Review of a three-helix minibinder against a YbjN domain-containing protein

The target is a YbjN domain-containing protein from Sphingomonas, and the sequence shown may be only one domain of it.

Target sequence: MKMLVLAALASLSLAAQAEAQVRSSDPQSVARALKDAGYKSELTKDGEGDPIIRSVASGYKFTIFFLNCEAHRNCGDIQFYIGWTNKLSPERANVWNSKHRFARAYSDGQGEAALEYDVNFEDQAIPDALFRKDLELWDMLVGRFATFVDEKP

Starting binder, the first parent: METRLERVVADAKARWDELIDEARRKGLGTPEQREDARRAGFRVKKAMYNIVYQVTDASDEEKEAALRELSERALRKIAELS

The two are predicted to dock like this:
């Protein structure tokens, strides 16, 4: 009886040690990693039931969309997204895209600026440390893009 | 007088209506046409969530209700294309 109890406690301890990873199929793991990295992390659902996270980077509100979901679950990717009301011409968007990696800019259907950054997971997890690097890069690029869209008064 | 959230919702409805009208004109008969429509719809959805998130003078509950209404309306209009 005492040996069975000790074995059970040891098993729980080992399982707990294996948990510092992020998966798009587990929105709570993404929300946790975001919070641990010092970002606002409000996990909710969109009107169709897909998970989303609301956050802030460089003082600007952005959204994390979960993509390639199966019945609103088991999502294969996430996308960091921010849109601006500032106009952005396709030519100006190409200037950004020719000078920057990782986050792509485009002029949306209303001629307004958008910036996107995809993180591909599929069936895999990534370590917290790698996800934090993606967030830091996104944060820096959001700040640069905010200046970029405002430069043209 | 219209609130900022109400103006944003009205603008979002107009964007969805324009998208639906364009899809009706182009057609949805091929897999490529349907995929193009899905991508365009997702871009409108992202813009709606962004614009509503930026509103500062409405509660989180009011914003969530507005997004639900917009999503439900959009789905109804898409179903009418069938």
């Amino acid at each position: 009886m005492k040996m069975l109890v000790l074995a059970a406690l040891a098993s729980l301890s080992l399982a707990a040690q294996a948990e510092a990873q992020v998966r798009s199929s587990d929105p709570q793991s993404v929300a946790r990693a975001l919070k641990d990295a010092g970002y606002k992390s409000e996990l909710t659902k969109d009107g169709e039931g897909d998970p989303i996270i609301r956050s802030v980077a460089s003082g600007y509100k952005f959204t994390i969309f979960f993509l390639n979901c199966e019945a609103h679950r088991n999502c294969g990717d996430i996308q960091f997204y921010i849109g601006w009301t500032n106009k952005l011409s396709p030519e100006r968007a190409n200037v950004w895209n020719s000078k920057h990696r990782f986050a792509r800019a485009y002029s949306d259907g209303q001629g307004e600026a958008a910036l996107e950054y995809d993180v591909n997971f599929e069936d895999q997890a990534i370590p917290d440390a790698l996800f934090r690097k993606d967030l830091e890069l996104w944060d820096m690029l959001v700040g640069r893009f905010a200046t970029f869209v405002d430069e043209k008064p | 007088m219209e609130t900022r959230l109400e103006r944003v919702v009205a603008d979002a409805k107009a964007r969805w209506d324009e998208l639906i009208d364009e899809a009706r004109r182009k057609g949805l008969g091929t897999p490529e046409q349907r995929e193009d429509a899905r991508r365009a719809g997702f871009r409108v959805k992202k813009a709606m969530y962004n614009i509503v998130y930026q509103v500062t003078d409405a509660s989180d509950e009011e914003k969530e209700a507005a997004l639900r209404e917009l999503s439900e309306r959009a789905l109804r209009k898409i179903a009418e294309l069938s």

The structures and binding effects described here are all computed predictions; none of them was measured.

Trial 1 tested Arg15→Gln, on helix 1 of the binder. Binding-wise, the Arg15→Gln variant was predicted to be impaired, so the starting design remained the parent. Arg15 had lain against the target's Gln110 and formed a salt bridge with its Glu112. The model gave no reliable placement for the glutamine variant, so its new contacts are unknown. Glutamine is polar but uncharged, and the loss of the charge pairing with Glu112 probably contributed.

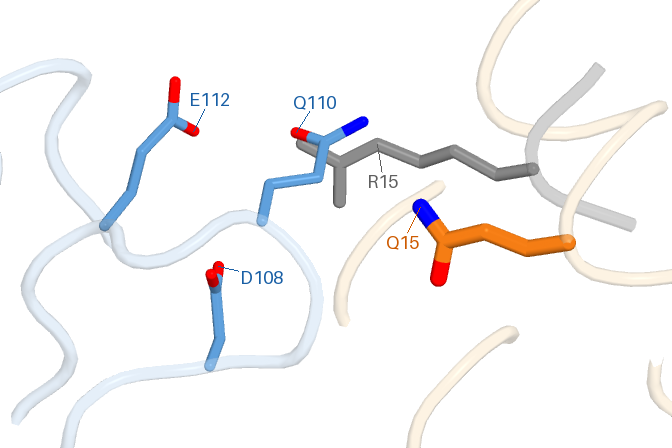
Arg15→Gln in the binder, with the old side chain in gray, the new one in orange and the target's Asp108, Gln110 and Glu112 in blue. Here and below, any dashes link polar atoms that lie close in one sampled model; a bond that most other predictions lack is treated as absent in the text.

Trial 2 tested Leu67→Lys, on helix 3. Note on Leu67→Lys: predicted binding went down by a large margin, and the parent stayed. Leu67 had made only slight contact with the target's Arg54, and the lysine variant had no dependable placement. A second positive charge near Arg54 may have been unwelcome, but so slight a contact does not account for so large a drop.

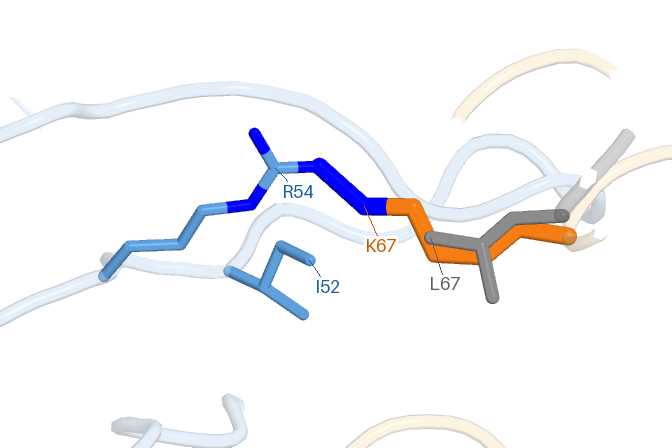
Leu67→Lys in the binder, shown with the target's Ile52 and Arg54.

Trial 3 combined Lys46→Arg/Val52→Ile, both on helix 2. Binding verdict, Lys46→Arg/Val52→Ile in the binder: far worse, as predicted by the model, and the parent was kept. Lys46 had packed against the target's Phe65 and Tyr81, hydrogen-bonded to Gln79 and paired with Glu116, while Val52 had no steady target contact. Arginine keeps the positive charge, so charge alone does not explain the result. The variant could not be placed reliably, and the two mutations were not separated.

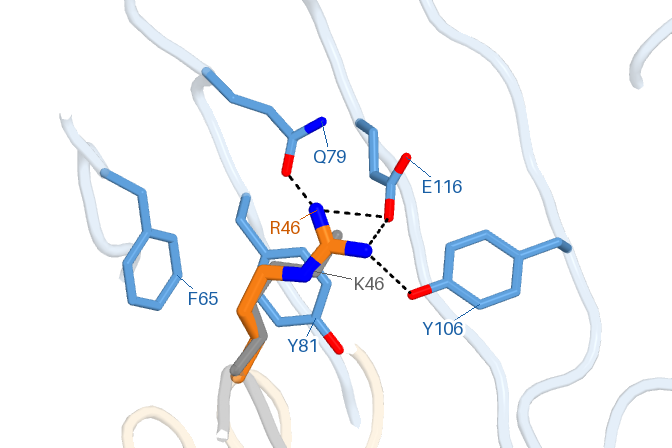
Lys46→Arg in the binder, shown with the target's Phe65, Gln79, Tyr81, Tyr106 and Glu116.

Trial 4 tested Gln54→Asn, on helix 2. Relative to the parent, Gln54→Asn was predicted to bind worse, and it was not carried forward. The Gln54 side chain had hydrogen-bonded to the backbone of the target's Lys61 and rested against that residue. Asparagine has the same amide group on a shorter side chain, so it may not have reached as well. With no trustworthy placement for the variant, that remains an inference.

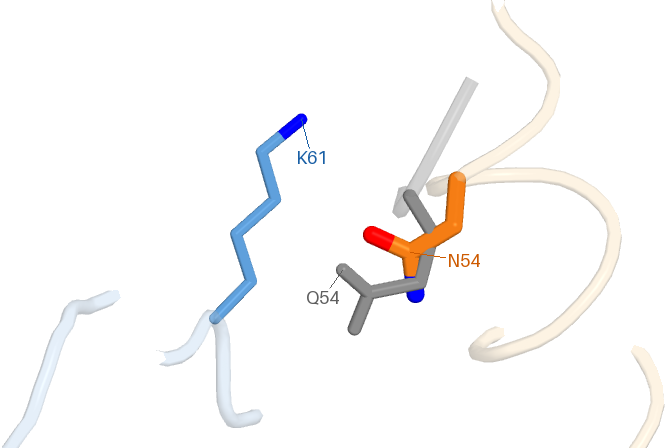
Gln54→Asn in the binder, shown with the target's Lys61.

Trial 5 tested Ser71→Thr, on helix 3. Binding-wise, the Ser71→Thr variant was predicted to be greatly improved, and it became the new parent. Ser71 had only grazed the target's Gly47 and Glu48, whereas Thr71 packed against Gly47. Threonine keeps the hydroxyl and adds a methyl group, which probably helped to fill space beside the glycine. The gain was nevertheless large for one small added contact.

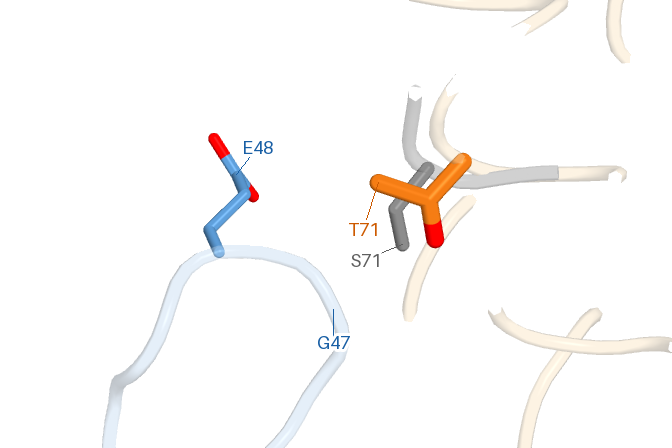
Ser71→Thr in the binder, shown with the target's Gly47 and Glu48.

Trial 6 tested Ile51→Leu, on helix 2. Note on Ile51→Leu: predicted binding went up, and the variant became the parent. Neither side chain had a steady contact with the target in this comparison. Elsewhere, the binder's Lys63 no longer sat close to the target's Lys61, another positive charge. That is a small change, and the contacts do not really explain the gain.

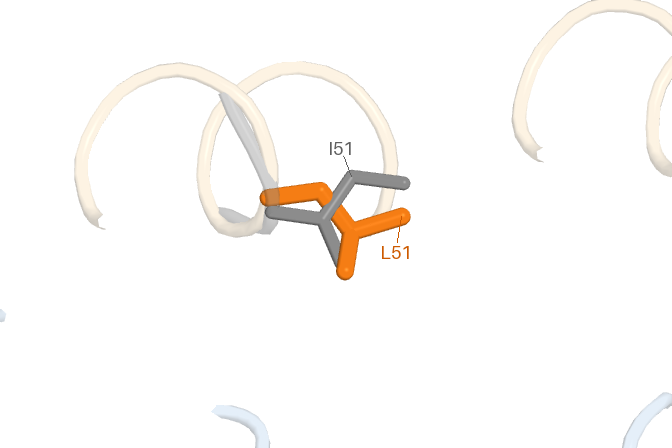
Ile51→Leu in the binder, with no target residue close enough to be drawn.

Trial 7 combined Glu18→Arg on helix 1 with Phe42→Leu on helix 2. Binding verdict, Glu18→Arg/Phe42→Leu in the binder: improved, by prediction, and the pair was carried forward. Glu18 had only brushed the target's Gln110, while Arg18 hydrogen-bonded to it. Position 42 packed against the target's Leu67 both before and after. Asp11 of the binder also gained a hydrogen bond to Gln110, although it now lay near the like-charged Glu112. Asn50 gained a bond to the backbone of Lys61 but lost its packing on Gly83. Tyr53 lost a backbone hydrogen bond to Lys61, and Gln54 lost its packing there. The new Arg18 contact may have helped, but the trial cannot divide credit between the two mutations.

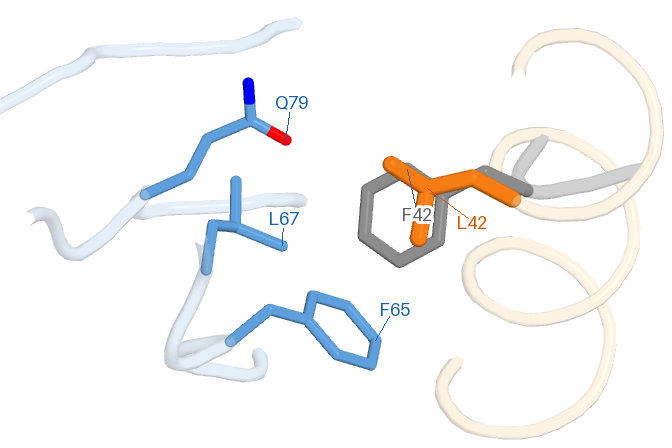
Phe42→Leu in the binder, shown with the target's Phe65, Leu67 and Gln79.

Trial 8 combined Ala12→Phe on helix 1, Tyr49→Ile on helix 2 and Ala65→Glu on helix 3. Relative to the parent, Ala12→Phe/Tyr49→Ile/Ala65→Glu was predicted to bind better, and this triple variant became the parent. Tyr49 had packed against the target's Asp46, Ile52 and Phe65 and hydrogen-bonded to the backbone of Gly47. Ile49 kept only the packing on Phe65. Positions 12 and 65 had no steady target contact before or after, and Asp11 lost its contacts with Gln110 and Glu112. With fewer contacts listed overall, the interface does not explain the improvement, nor can it be assigned to one mutation.

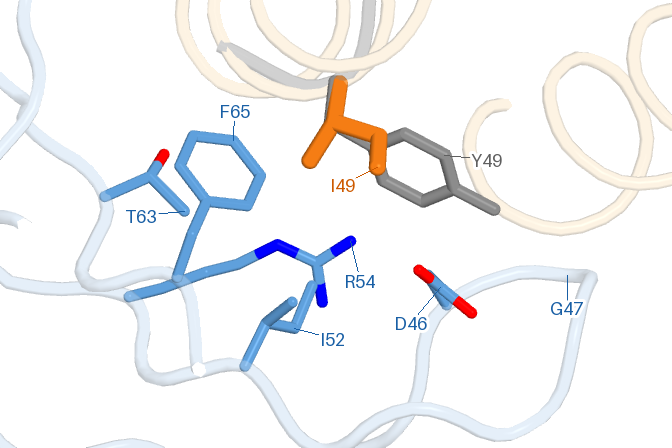
Tyr49→Ile in the binder, shown with the target's Asp46, Gly47, Ile52, Arg54, Thr63 and Phe65.

Trial 9 tested Leu67→Ile, on helix 3. Binding-wise, the Leu67→Ile variant was predicted to be severely impaired, and the parent stayed. The slight contact between Leu67 and the target's Arg54 disappeared, and the binder's placement shifted. Arg15 lost its salt bridges with Asp108 and Glu112 and its packing on Gln110. Isoleucine is as greasy as leucine but shaped differently, so shape may matter at position 67, beyond its small direct contact.

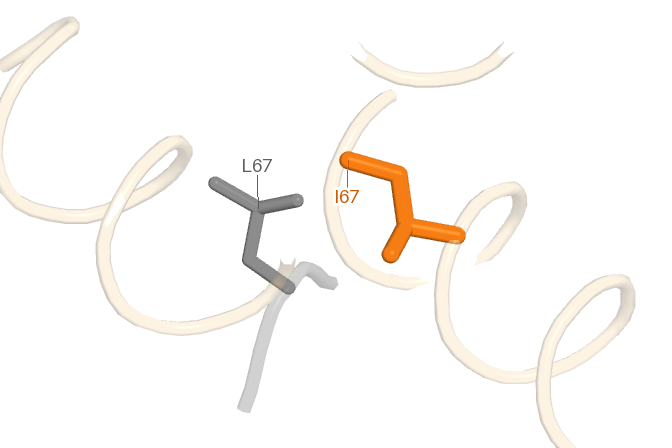
Leu67→Ile, with the old binder laid onto the new pose and no target residue close enough to be drawn.

Trial 10 combined Arg15→Ile on helix 1 with Lys46→Tyr on helix 2. Note on Arg15→Ile/Lys46→Tyr: predicted binding went down sharply, and the parent was retained. Arg15 had paired with the target's Asp108 and Glu112, and Lys46 with Glu116 while also bonding to Gln79. Neither replacement carries a positive charge, so both sets of salt bridges were unavailable, a likely part of the loss. The variant had no reliable placement, and the two effects cannot be separated.

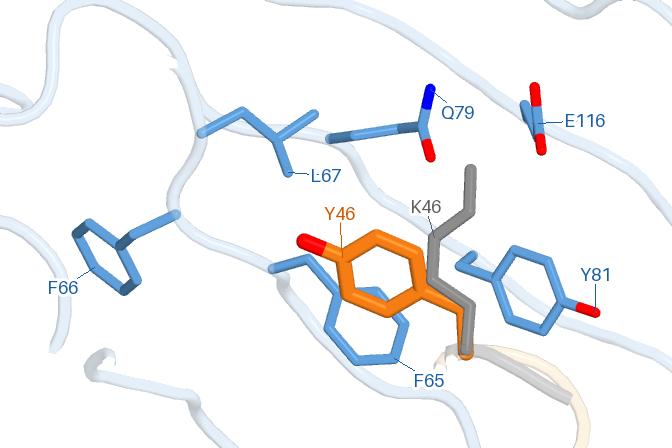
Lys46→Tyr, with the variant laid onto the earlier design's pose, shown with the target's Phe65, Phe66, Leu67, Gln79, Tyr81 and Glu116.

Trial 11 combined Arg15→His on helix 1 with Leu75→Asn on helix 3. Binding verdict, Arg15→His/Leu75→Asn in the binder: worse, according to the model, and the parent stayed. His15 packed against the target's Gly109 and Gln110 but made no salt bridge with Asp108 or Glu112. Asn75 hardly met Glu48, which Leu75 had packed against. Lys45 gained packing on Asp46, evidently not enough to compensate. The missing charge pairs are a plausible cause, though Leu75→Asn may have contributed.

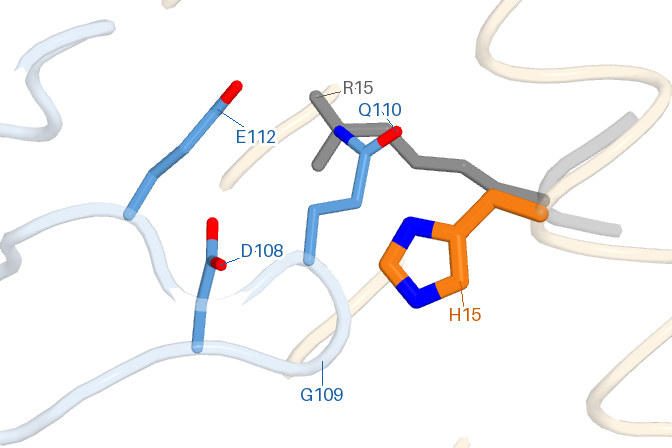
Arg15→His in the binder, shown with the target's Asp108, Gly109, Gln110 and Glu112.

Trial 12 combined Arg18→Glu on helix 1 with Asn50→Ser and Gln54→Met on helix 2. Relative to the parent, Arg18→Glu/Asn50→Ser/Gln54→Met was predicted to bind much worse, and it was dropped. Arg18 had hydrogen-bonded to the target's Gln110; Glu18 scarcely met it. Asn50 had bonded to Thr63 and to the backbone of Lys61 and Gly83, but Ser50 kept only packing on Tyr81. Gln54 had also bonded to the backbone of Lys61 and Gly83, which methionine's nonpolar side chain could not replace. Leu51 lost its packing on Trp84 and Glu64 its salt bridge with Arg54, while Ile49 gained contact with Asp46. The lost polar contacts probably mattered together.

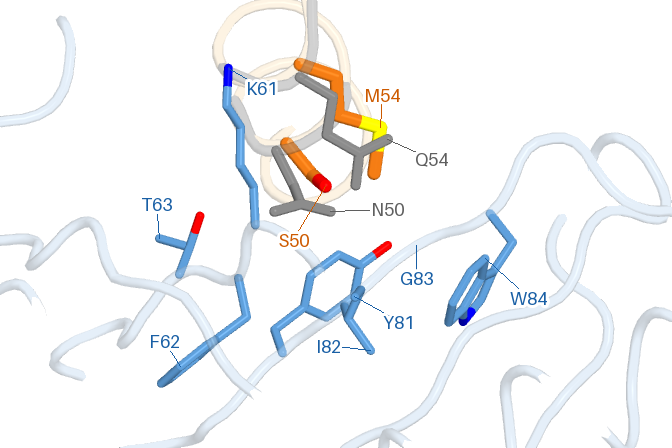
Asn50→Ser and Gln54→Met in the binder, shown with the target's Lys61, Phe62, Thr63, Tyr81, Ile82, Gly83 and Trp84.

Trial 13 combined Leu42→Ile/Arg43→Leu/Ile49→Phe, all on helix 2. Binding-wise, the Leu42→Ile/Arg43→Leu/Ile49→Phe variant was predicted to be badly impaired, and the parent stayed. Those residues had packed against the target's Leu67, Tyr106 and Phe65, respectively. No dependable placement was found for the variant, so the contacts cannot show which substitution did the damage.

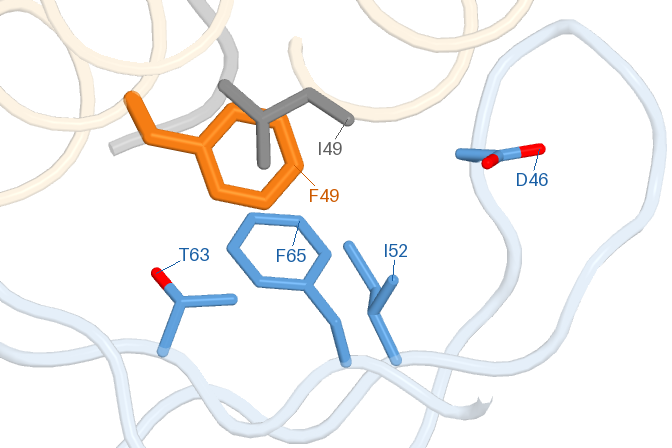
Ile49→Phe, with the variant laid onto the earlier design's pose, shown with the target's Asp46, Ile52, Thr63 and Phe65.

Trial 14 tested Lys45→Glu, on helix 2. Note on Lys45→Glu: predicted binding went down, and the parent was kept. Lys45 had formed salt bridges with the target's Asp46, Glu48 and Asp50. Glu45 instead placed a negative charge near Asp46 and Glu48, so repulsion probably replaced attraction.

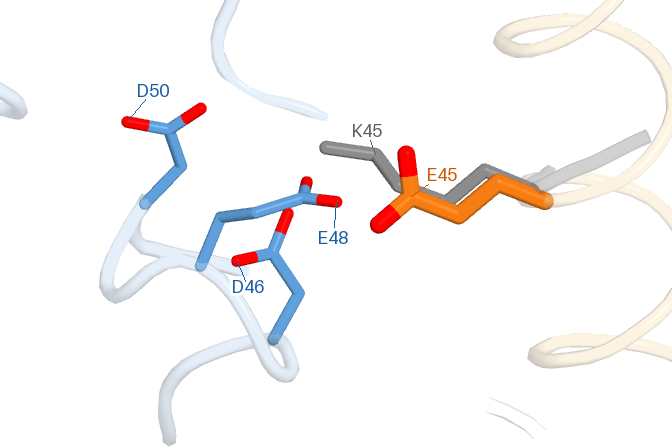
Lys45→Glu in the binder, shown with the target's Asp46, Glu48 and Asp50.

Trial 15 combined Arg15→Ser on helix 1, Asn50→Lys on helix 2 and Leu67→Trp on helix 3. Binding verdict, Arg15→Ser/Asn50→Lys/Leu67→Trp in the binder: far worse in the prediction, and the parent stayed. The binder's placement shifted. Ser15 had no steady target contact, while Lys50 paired with Asp108 and Glu112, bonded to Gln110 and packed on Gly83. Trp67 packed against Ile52 and Arg54, and Lys45 gained packing on Asp46. Against those gains, Asn50's earlier hydrogen bonds were gone, as were Arg18's bond to Gln110, Leu51's packing on Trp84 and Tyr53's bond to the backbone of Ser55. New contacts evidently did not make up for the disrupted arrangement, and no single mutation can be blamed.

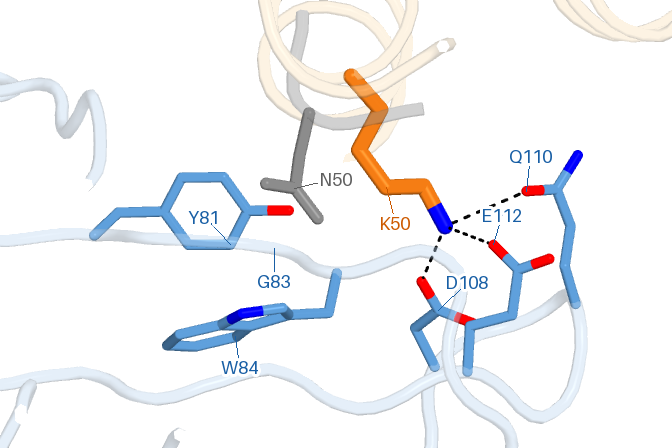
Asn50→Lys, with the old binder laid onto the new pose, shown with the target's Tyr81, Gly83, Trp84, Asp108, Gln110 and Glu112.

Trial 16 tested Lys45→Gln, on helix 2. Relative to the parent, Lys45→Gln was predicted to bind worse, and it was not adopted. Gln45 hydrogen-bonded to the target's Asp46 and Glu48, but it had no charge with which to form the salt bridges Lys45 had made with those residues and Asp50. The neutral side chain was probably a weaker match for this acidic group.

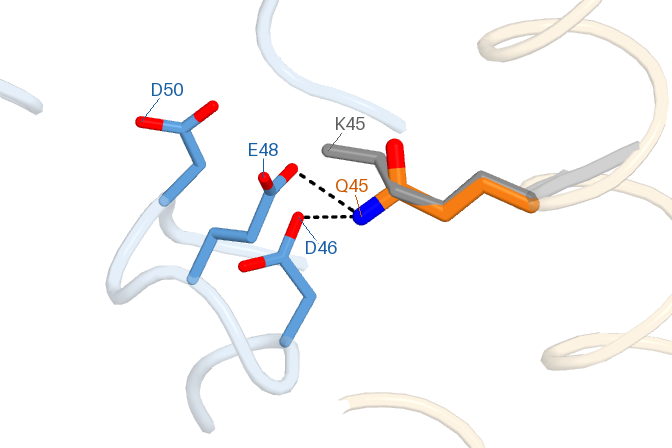
Lys45→Gln in the binder, shown with the target's Asp46, Glu48 and Asp50.

The best design overall was the triple variant from trial 8, predicted to bind far better than the starting binder.

Final binder: METRLERVVADFKARWDRLIDEARRKGLGTPEQREDARRAGLRVKKAMINLVYQVTDASDEEKEEALRELTERALRKIAELS

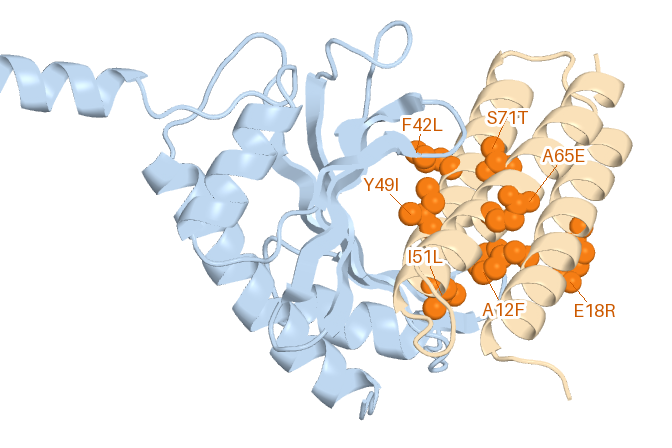
The whole final complex, with the target in pale blue, the binder in pale orange and the side chains that differ from the start as orange spheres.

The predictions favor a binder that answers this target's acidic patches with positive charge. Lys45 faces Asp46, Glu48 and Asp50, and both neutral and negative replacements were predicted to be worse on their own. Arg15 faces Asp108 and Glu112; glutamine alone was worse, and isoleucine, histidine and serine all appeared in losing combinations. Lys46 spans Glu116, Gln79 and the aromatic Phe65 and Tyr81. Keeping lysine there is the cautious choice, although its replacements were never tested alone. Arg18 looks useful beside Gln110, with the same reservation.

Near the backbone of Lys61 and Gly83, the target appears to want polar side chains of the right length. Gln54 is supported by the single change to asparagine, while the case for Asn50 rests on combinations only. Small, nonpolar contacts suit other places: Thr71 against Gly47 has the clearest support, whereas Leu42 against Leu67, Ile49 against Phe65 and Leu75 against Glu48 are less certain. Leu51 was favored on its own, for reasons the contacts leave unclear.

Leu67 should be left alone: lysine and isoleucine were each predicted to be far worse, and tryptophan lost as part of a triple. The main things to avoid are removing positive charge at 15 or 45, shortening Gln54, and counting new contacts as gains when the binder's placement has shifted.